The target is a DNA polymerase beta-like N-terminal domain-containing protein from Zavarzinella, possibly a single domain of it: MTNNDVARQLQHHARKLAEKYGNLYRIRAYRRAAHTILGLDRPVAELHKWELEVLPGIGDHLALAITHYARTGEWKTYEELTSADLAV

The binder is a nanobody, starting from this sequence: QVQLQESGGGLVQPGGSLRLSCAASGFTLSRYGMRWYRQAPGEEREFVAFIHSALDITNYADSVKGRFTISRDNGKNTLYLQMNSLKPEDTAVYFCVAARGGYGESWGQGTQVTVSS

Predicted starting complex, target first:
């Protein structure tokens, strides 16, 4: 899972929200997060969730979603994640 | 095997200073986000300070901001916590924690800090 793959997934999700007239702040958050991921000098999979959540535009909920995606290749939003998904 | 060993704790008077060390073995400390946590008797562990592995970012709990400084010396593979203006409420066992990718965490055994009175 490359940082480009993660950024593309975030941009794809932002586009889906925009097509459904979703919340503008959530759309912007996904786009900002994609930009932040592309600016990293290391693979996002090497960063702990604690390191992601302090980055511009990411926060706690996106850090969980990105961590899950980087580990598993499965995209789930924070609201879709289960206890089993987060158990490692 | 990843191992962390804290040292530098002890008894100090209010207003005093201590520097805690956390020596890392089995890994390169600079590749990991590092945290200090503390736990007072009968209380839950409390976040103290964080230093990012990839960016020039540090964070502190409000209760220690301006008094404590997290840093590292990559040449010695060692994490530090400089504690100034110590207060009795800083009394706790202090733990260093290495944050690996995803949710991986390695904890040290802790070092006791006691601020008299």
């Amino acid at each position: 899972m490359t940082n480009n793959d993660v950024a593309r997934q975030l941009q794809h999700h932002a586009r889906k929200l925009a097509e459904k007239y979703g919340n503008l702040y959530r759309i912007r958050a996904y786009r900002r997060a994609a930009h932040t991921i592309l600016g990293l000098d290391r693979p996002v999979a090497e960063l702990h969730k604690w390191e992601l959540e302090v980055l511009p535009g990411i926060g706690d909920h996106l850090a969980l979603a990105i961590t899950h995606y980087a580990r598993t290749g499965e995209w789930k939003t924070y609201e879709e994640l289960t206890s089993a998904d987060l158990a490692v | 095997q990843v191992q962390l060993q804290e040292s530098g704790g002890g008894l100090v008077q209010p207003g005093g200073s201590l520097r805690l060390s956390c020596a890392a073995s089995g890994f390169t400390l600079s590749r990991y986000g590092m945290r200090w946590y503390r736990q007072a008797p009968g209380e839950e562990r409390e976040f103290v300070a964080f230093i990012h592995s990839a960016l020039d970012i540090t964070n502190y709990a409000d209760s220690v901001k301006g008094r404590f400084t997290i840093s590292r010396d990559n040449g010695k593979n060692t994490l530090y916590l400089q504690m100034n203006s110590l207060k009795p409420e800083d009394t706790a066992v202090y733990f260093c924690v290495a944050a690996r990718g995803g949710y991986g965490e390695s904890w040290g055994q802790g070092t006791q800090v006691t601020v008299s009175s």

The site spans target residues L40 to L55, with helical L64, T67, H68 and R71 and the C-terminal D85, L86 and V88. It mixes charged side chains with nonpolar ones such as W50. All structures and outcomes here are computed, and none has been tested experimentally. Numbering runs sequentially along each chain rather than by an antibody scheme.

Each candidate carries substitutions in the binder and is compared with the parent sequence, the best design so far. The starting nanobody has no reliable predicted placement on the target.

Q: What happens with R to Y at position 31, F to K at 50 and G to L at 104?

A: The calculation disfavors this candidate. A positive charge leaves CDR1, another replaces a ring in CDR2, and CDR3 gains bulk. Neither design docks convincingly, so contacts cannot explain the loss.

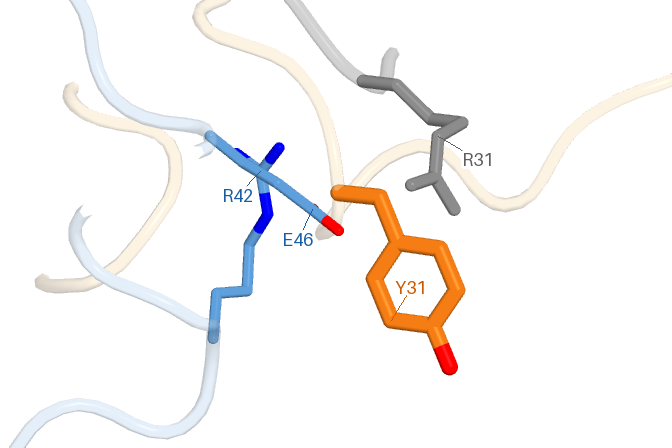
R to Y at 31 near target R42 and E46, with the old side chain gray, the new one orange and target residues blue. Each close-up shows one of several predicted models, with close polar atoms joined by dashes; a bond that most other predictions lack is treated as absent in the text.

Q: What about R to W at position 35, G to W at 102 and E to I at 105?

A: Computed binding goes down. Charged residues in CDR1 and CDR3, and a flexible glycine, give way to large nonpolar groups, yet the placement stays uncertain.

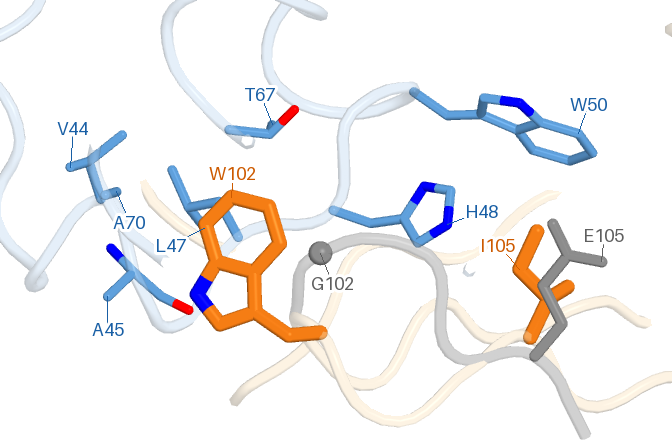
G to W at 102 and E to I at 105, with target residues including L47, H48 and W50.

Q: How does CDR2 take F to Y at position 50, S to N at 53 and A to I at 54?

A: The candidate comes out behind in the prediction. Each side chain grows while keeping much of its character, and no dependable interface emerges.

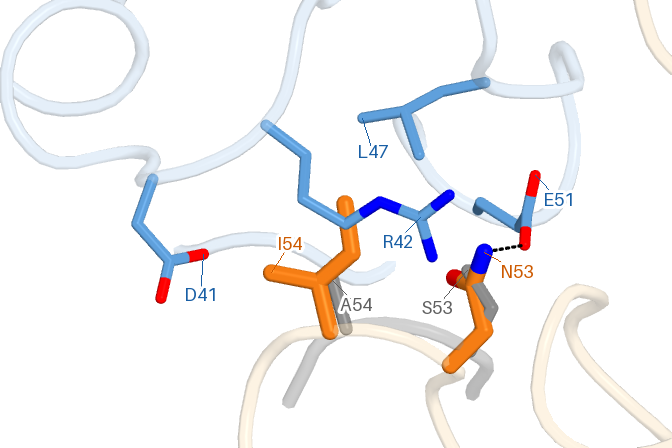
S to N at 53 and A to I at 54, with target D41, R42, L47 and E51.

Q: What does V to T at position 97 do?

A: It is disfavored by the calculation. Threonine keeps valine's branched shape at the base of CDR3 but swaps a methyl for a hydroxyl. Polarity may be unwelcome here, though no trustworthy pose supports that inference.

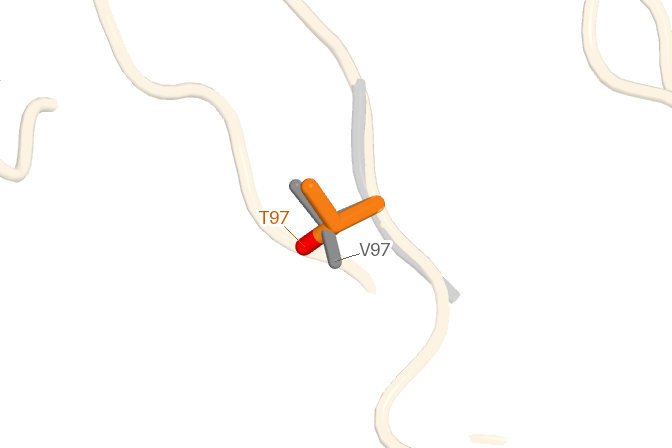
V to T at 97 in superimposed designs, with no target residue close enough to draw.

Q: What follows from A to F at position 54, Y to D at 103 and E to D at 105?

A: Computed binding drops. CDR2 gains a ring, while CDR3 loses one and becomes more acidic. Docking remains unresolved, and the substitutions cannot be judged separately.

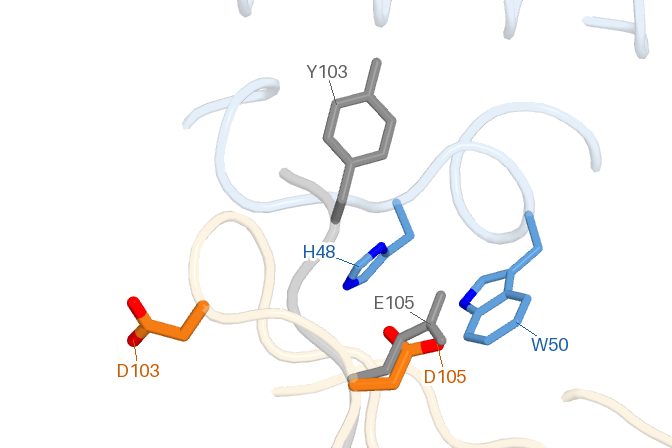
Y to D at 103 and E to D at 105 in superimposed designs, with target H48 and W50.

Q: How does V to M at position 97 fare?

A: It falls behind in the prediction, with no settled pose. Methionine is nonpolar but longer and unbranched. Since threonine also loses, this position may need valine's compact shape and nonpolar character together.

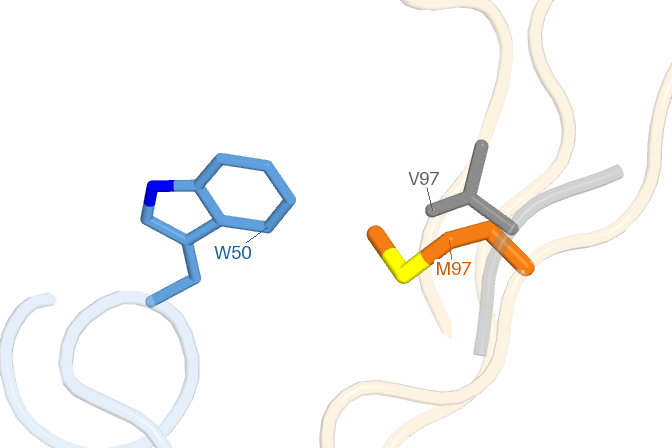
V to M at 97, beside target W50.

Q: What about R to L at position 31, V to F at 97 and Y to F at 103?

A: The calculation disfavors the combination. CDR1 loses a charge, and CDR3 gains a ring and sheds a hydroxyl, with no credible docking. The loss fits a preference for valine at 97 without isolating it.

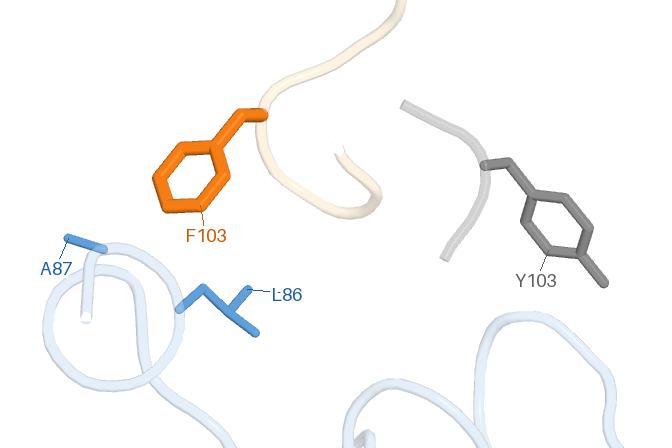
Y to F at 103 in superimposed designs, with target L86 and A87.

Q: How does CDR3 take G to K at position 101, G to Y at 102 and E to V at 105?

A: Computed binding goes down. Replacing the glycines restricts the loop's backbone, and the net charge turns more positive. No firm pose shows whether either matters.

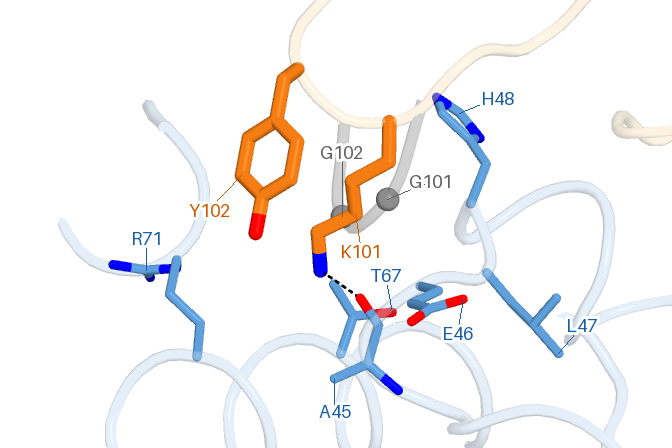
G to K at 101 and G to Y at 102, with target A45 to H48, T67 and R71.

Q: What happens with R to Y at position 31, S to E at 53 and R to Q at 100?

A: This candidate comes out behind in the prediction. Losing arginines from CDR1 and CDR3 and adding glutamate to CDR2 makes the binder more negative. That might suit the site's acidic residues poorly, but the placement is too uncertain to tell.

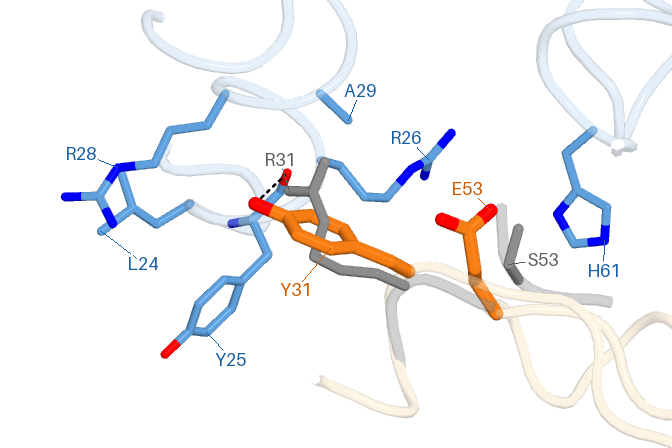
S to E at 53 and R to Y at 31 in superimposed designs, with target residues including Y25, R26 and R28.

Q: What do S to R at position 53, Y to E at 103 and G to Y at 104 do?

A: They are jointly disfavored by the calculation. CDR2 gains a long basic side chain, while CDR3 gains an acid and has its ring moved one place along. No reliable contacts form.

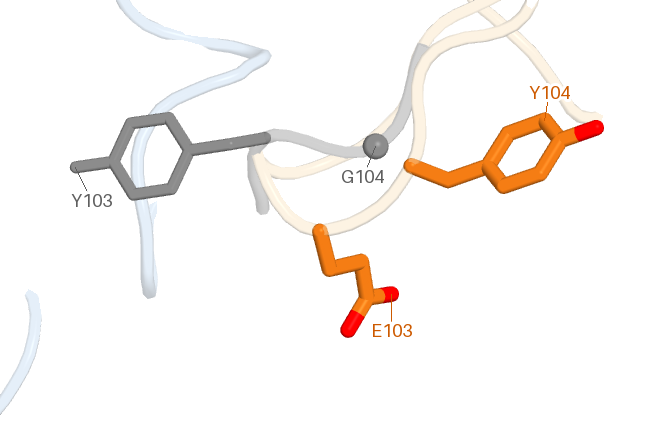
Y to E at 103 and G to Y at 104 in superimposed designs, with no target residue close enough to draw.

Q: How does G to H at position 33 fare?

A: Computed binding falls. Histidine puts a polar ring where CDR1 has no side chain. Crowding or lost backbone freedom is plausible, though neither design docks clearly enough to show it.

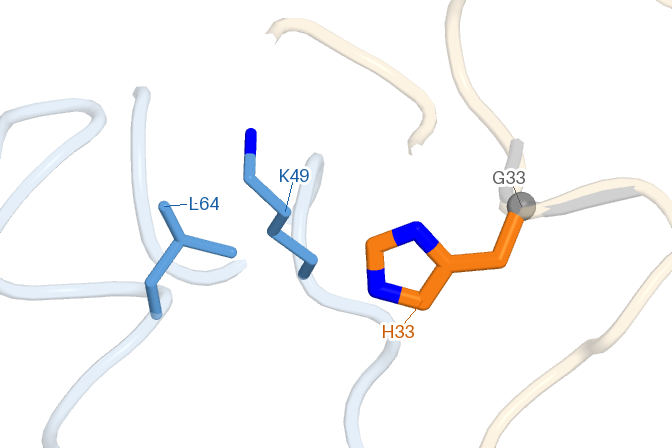
G to H at 33 in superimposed designs, with target K49 and L64.

Q: What about Y to I at position 32, S to P at 53 and E to K at 105?

A: The prediction puts this candidate behind, so the starting nanobody remains the parent sequence. CDR1 loses a ring, proline removes a hydroxyl and a backbone NH from CDR2, and a CDR3 charge reverses. The pose is still undetermined.

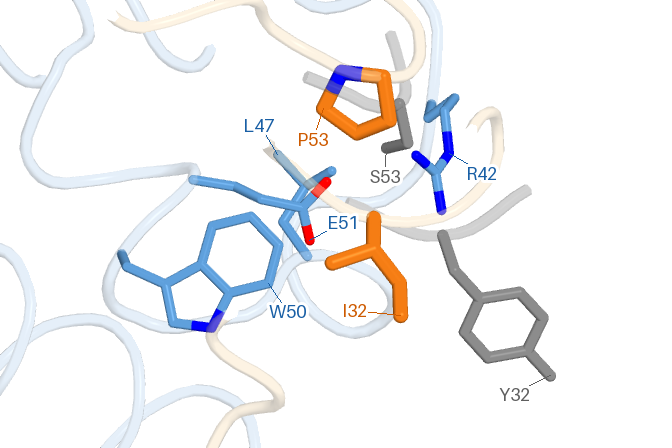
S to P at 53 and Y to I at 32, with target R42, L47, W50 and E51.

Q: What does G to Q at position 104 do?

A: It is favored by the calculation and enters the parent sequence. The binder now has a credible pose, although Q104 only grazes target H48. So faint a contact hardly explains the gain. Replacing glycine may instead limit the shapes CDR3 can adopt, helping its other residues settle on the target.

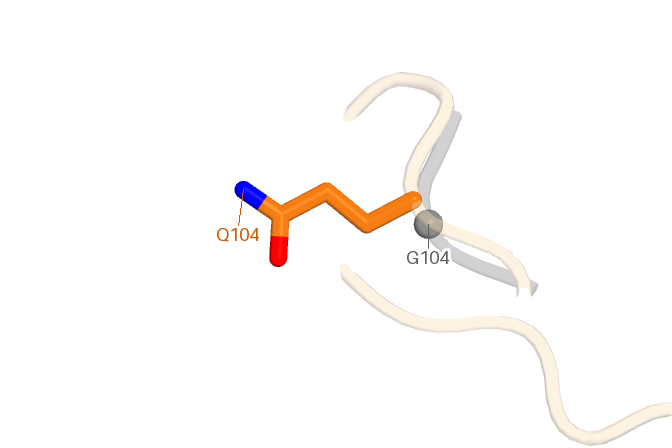
G to Q at 104, with no target residue close enough to draw.

Q: How does CDR2 take F to Y at position 50, S to D at 53 and A to P at 54?

A: Computed binding goes down sharply, and the pose becomes unreliable. In the parent sequence, F50 rests against target E51 and V54, and A54 brushes target R42 and E51. Binder S53 hydrogen-bonds to target R42 and E51, engaging E51 through its backbone too.

Aspartate at 53 would probably repel that glutamate. Proline could also distort the loop, and tyrosine adds a hydroxyl near nonpolar surface, so no single cause is established.

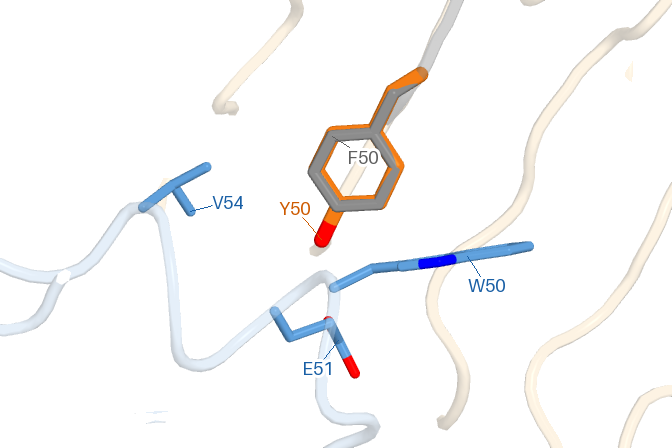
F to Y at 50 in superimposed designs, with target W50, E51 and V54.

Q: What follows from A to F at position 54, A to G at 99 and Y to F at 103?

A: The candidate comes out far ahead in the prediction and becomes the parent sequence. Where alanine hardly reached the target, binder F54 lies against target R42 and L47. A ring suits both leucine and the flat face of arginine.

In CDR3, F103 keeps tyrosine's packing on target K49, L64, T67 and L86 and trades R71 for H68, so this largely nonpolar patch seems not to need the hydroxyl. Binder G99 touches target H48 and W50 more lightly than alanine did, perhaps letting the loop adjust. The credit belongs to the set, since each phenylalanine has also appeared in a losing combination.

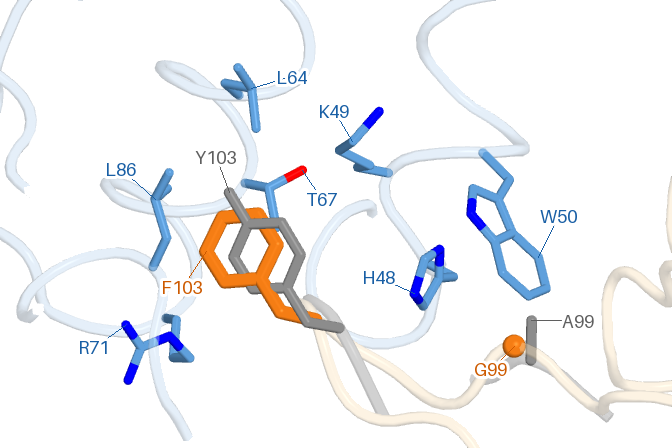
Y to F at 103 and A to G at 99, with target residues including W50, L64, T67 and L86.

Q: What happens with R to G at position 100?

A: The calculation strongly disfavors it, and the docking loses its certainty. Binder R100 only skims target L47 and H48, so its contacts do not explain the size of the loss. Glycine here makes an unbroken glycine run from 99 to 102, which may leave CDR3 too floppy. Losing a positive charge near target E46 could also matter.

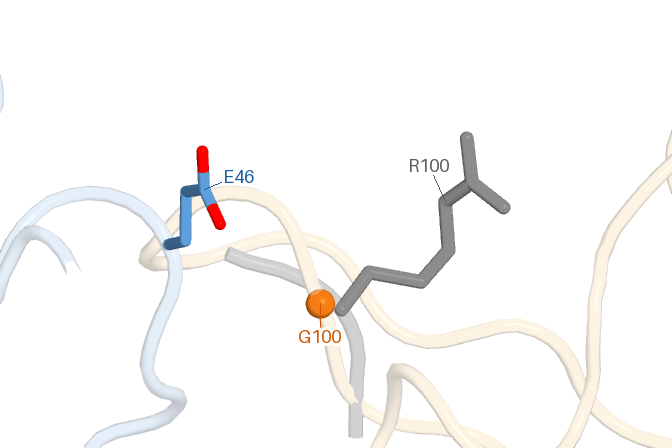
R to G at 100, with target E46.

Q: How does G to L at position 101 fare?

A: Computed binding is essentially unchanged, and the parent sequence keeps glycine. Glycine lightly touches target A45 to H48, whereas leucine packs against target A45, E46, L47 and T67 and forms a backbone hydrogen bond with E46. Binder R100 also gains a salt bridge to E46.

However, binder G102 loses its backbone bonds to target L47 and K49, and binder R31 its backbone bond to target R42. The gains and losses appear to cancel.

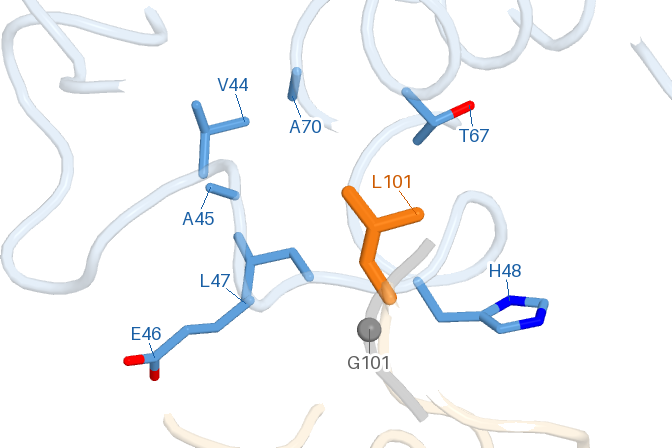
G to L at 101, with target V44 to H48, T67 and A70.

Q: What about R to S at position 100, G to L at 101 and G to Q at 102?

A: This candidate comes out behind in the prediction, and the pose moves. Binder S100, L101 and Q102 all hydrogen-bond to the backbone of target A45, and L101 nestles among target V44, L52, T67 and A70. The backbone bonds from binder 102 to target L47 and K49 disappear.

Farther away, binder R35 gives up its salt bridge to target E53 for contact with H48. Binder F50 leaves target V54, and binder F47 replaces V97 against target W50. Since leucine alone is neutral, the other substitutions, or the combination, probably pull the interface into a poorer arrangement.

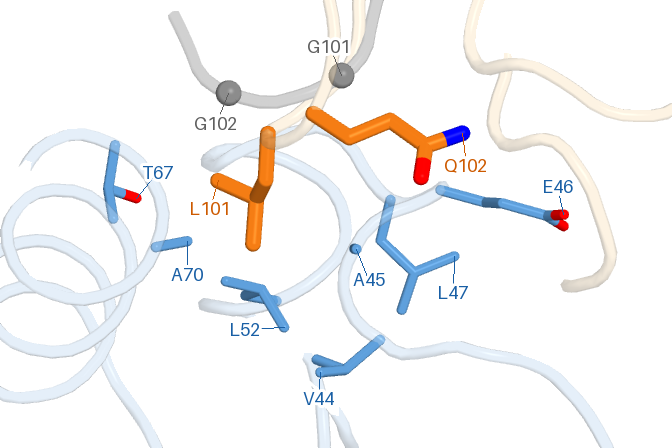
G to L at 101 and G to Q at 102, with target residues including V44, A45, L47 and T67.

Q: What do Y to A at position 32, D to N at 56 and Q to L at 104 do?

A: Computed binding goes up, and all are kept. Binder A32 grazes target E51 just as tyrosine did, and position 56 has no lasting target contact either way. Binder Q104 lies against target V88 in the parent sequence, while L104 merely brushes target H48.

Nearby, the backbone bond to target R42 passes from binder R31 to S30, binder S53 lets go of R42, and binder G101 gains a backbone bond with target E46. The benefit may be indirect, from loop adjustment or from less negative charge facing an acidic stretch, and no substitution is isolated.

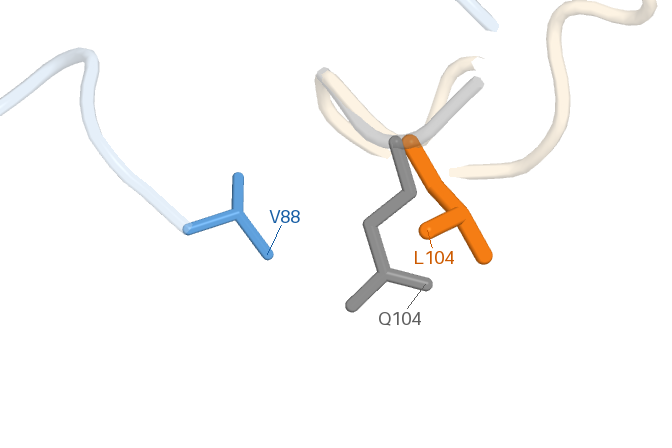
Q to L at 104, with target V88.

This candidate is the best overall, far ahead of the start in the prediction and with a confidently modelled interface. It carries A32, F54, N56, G99, F103 and L104: QVQLQESGGGLVQPGGSLRLSCAASGFTLSRAGMRWYRQAPGEEREFVAFIHSFLNITNYADSVKGRFTISRDNGKNTLYLQMNSLKPEDTAVYFCVAGRGGFLESWGQGTQVTVSS

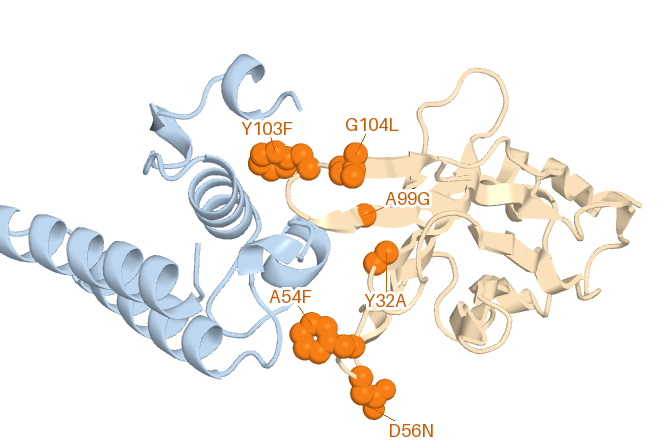
The whole final complex, with the target pale blue, the binder pale orange and side chains that differ from the start as orange spheres.

Q: What does this target want from a binder?

A: The predictions favor nonpolar packing ringed by polar contacts. Binder F103 covers target K49, L64, T67, R71, L86 and V88, and binder F54 covers target R42 and L47, so rings suit both positions. Target W50 is met by binder R35, F50, V97 and E105, the last also hydrogen-bonding to target H48. Binder F50 and I57 rest on target V54.

The target's acids take hydrogen bonds and positive charges. Target E51 bonds with binder H52, S53 and the backbone of G33, while target E46 and E53 form salt bridges with binder R31 and R35, respectively. Glycines at binder 101 and 102 pair backbone to backbone with target E46 and L47, though 101 tolerates leucine.

The predictions also favor arginine over glycine at binder 100, and a side chain at 104, although neither makes much direct contact. They argue against histidine at 33 and threonine or methionine at 97, on evidence from uncertain poses. Replacing binder S53 or G102 also appears risky, though both are tested only in combinations, as does adding packing at the cost of existing backbone hydrogen bonds.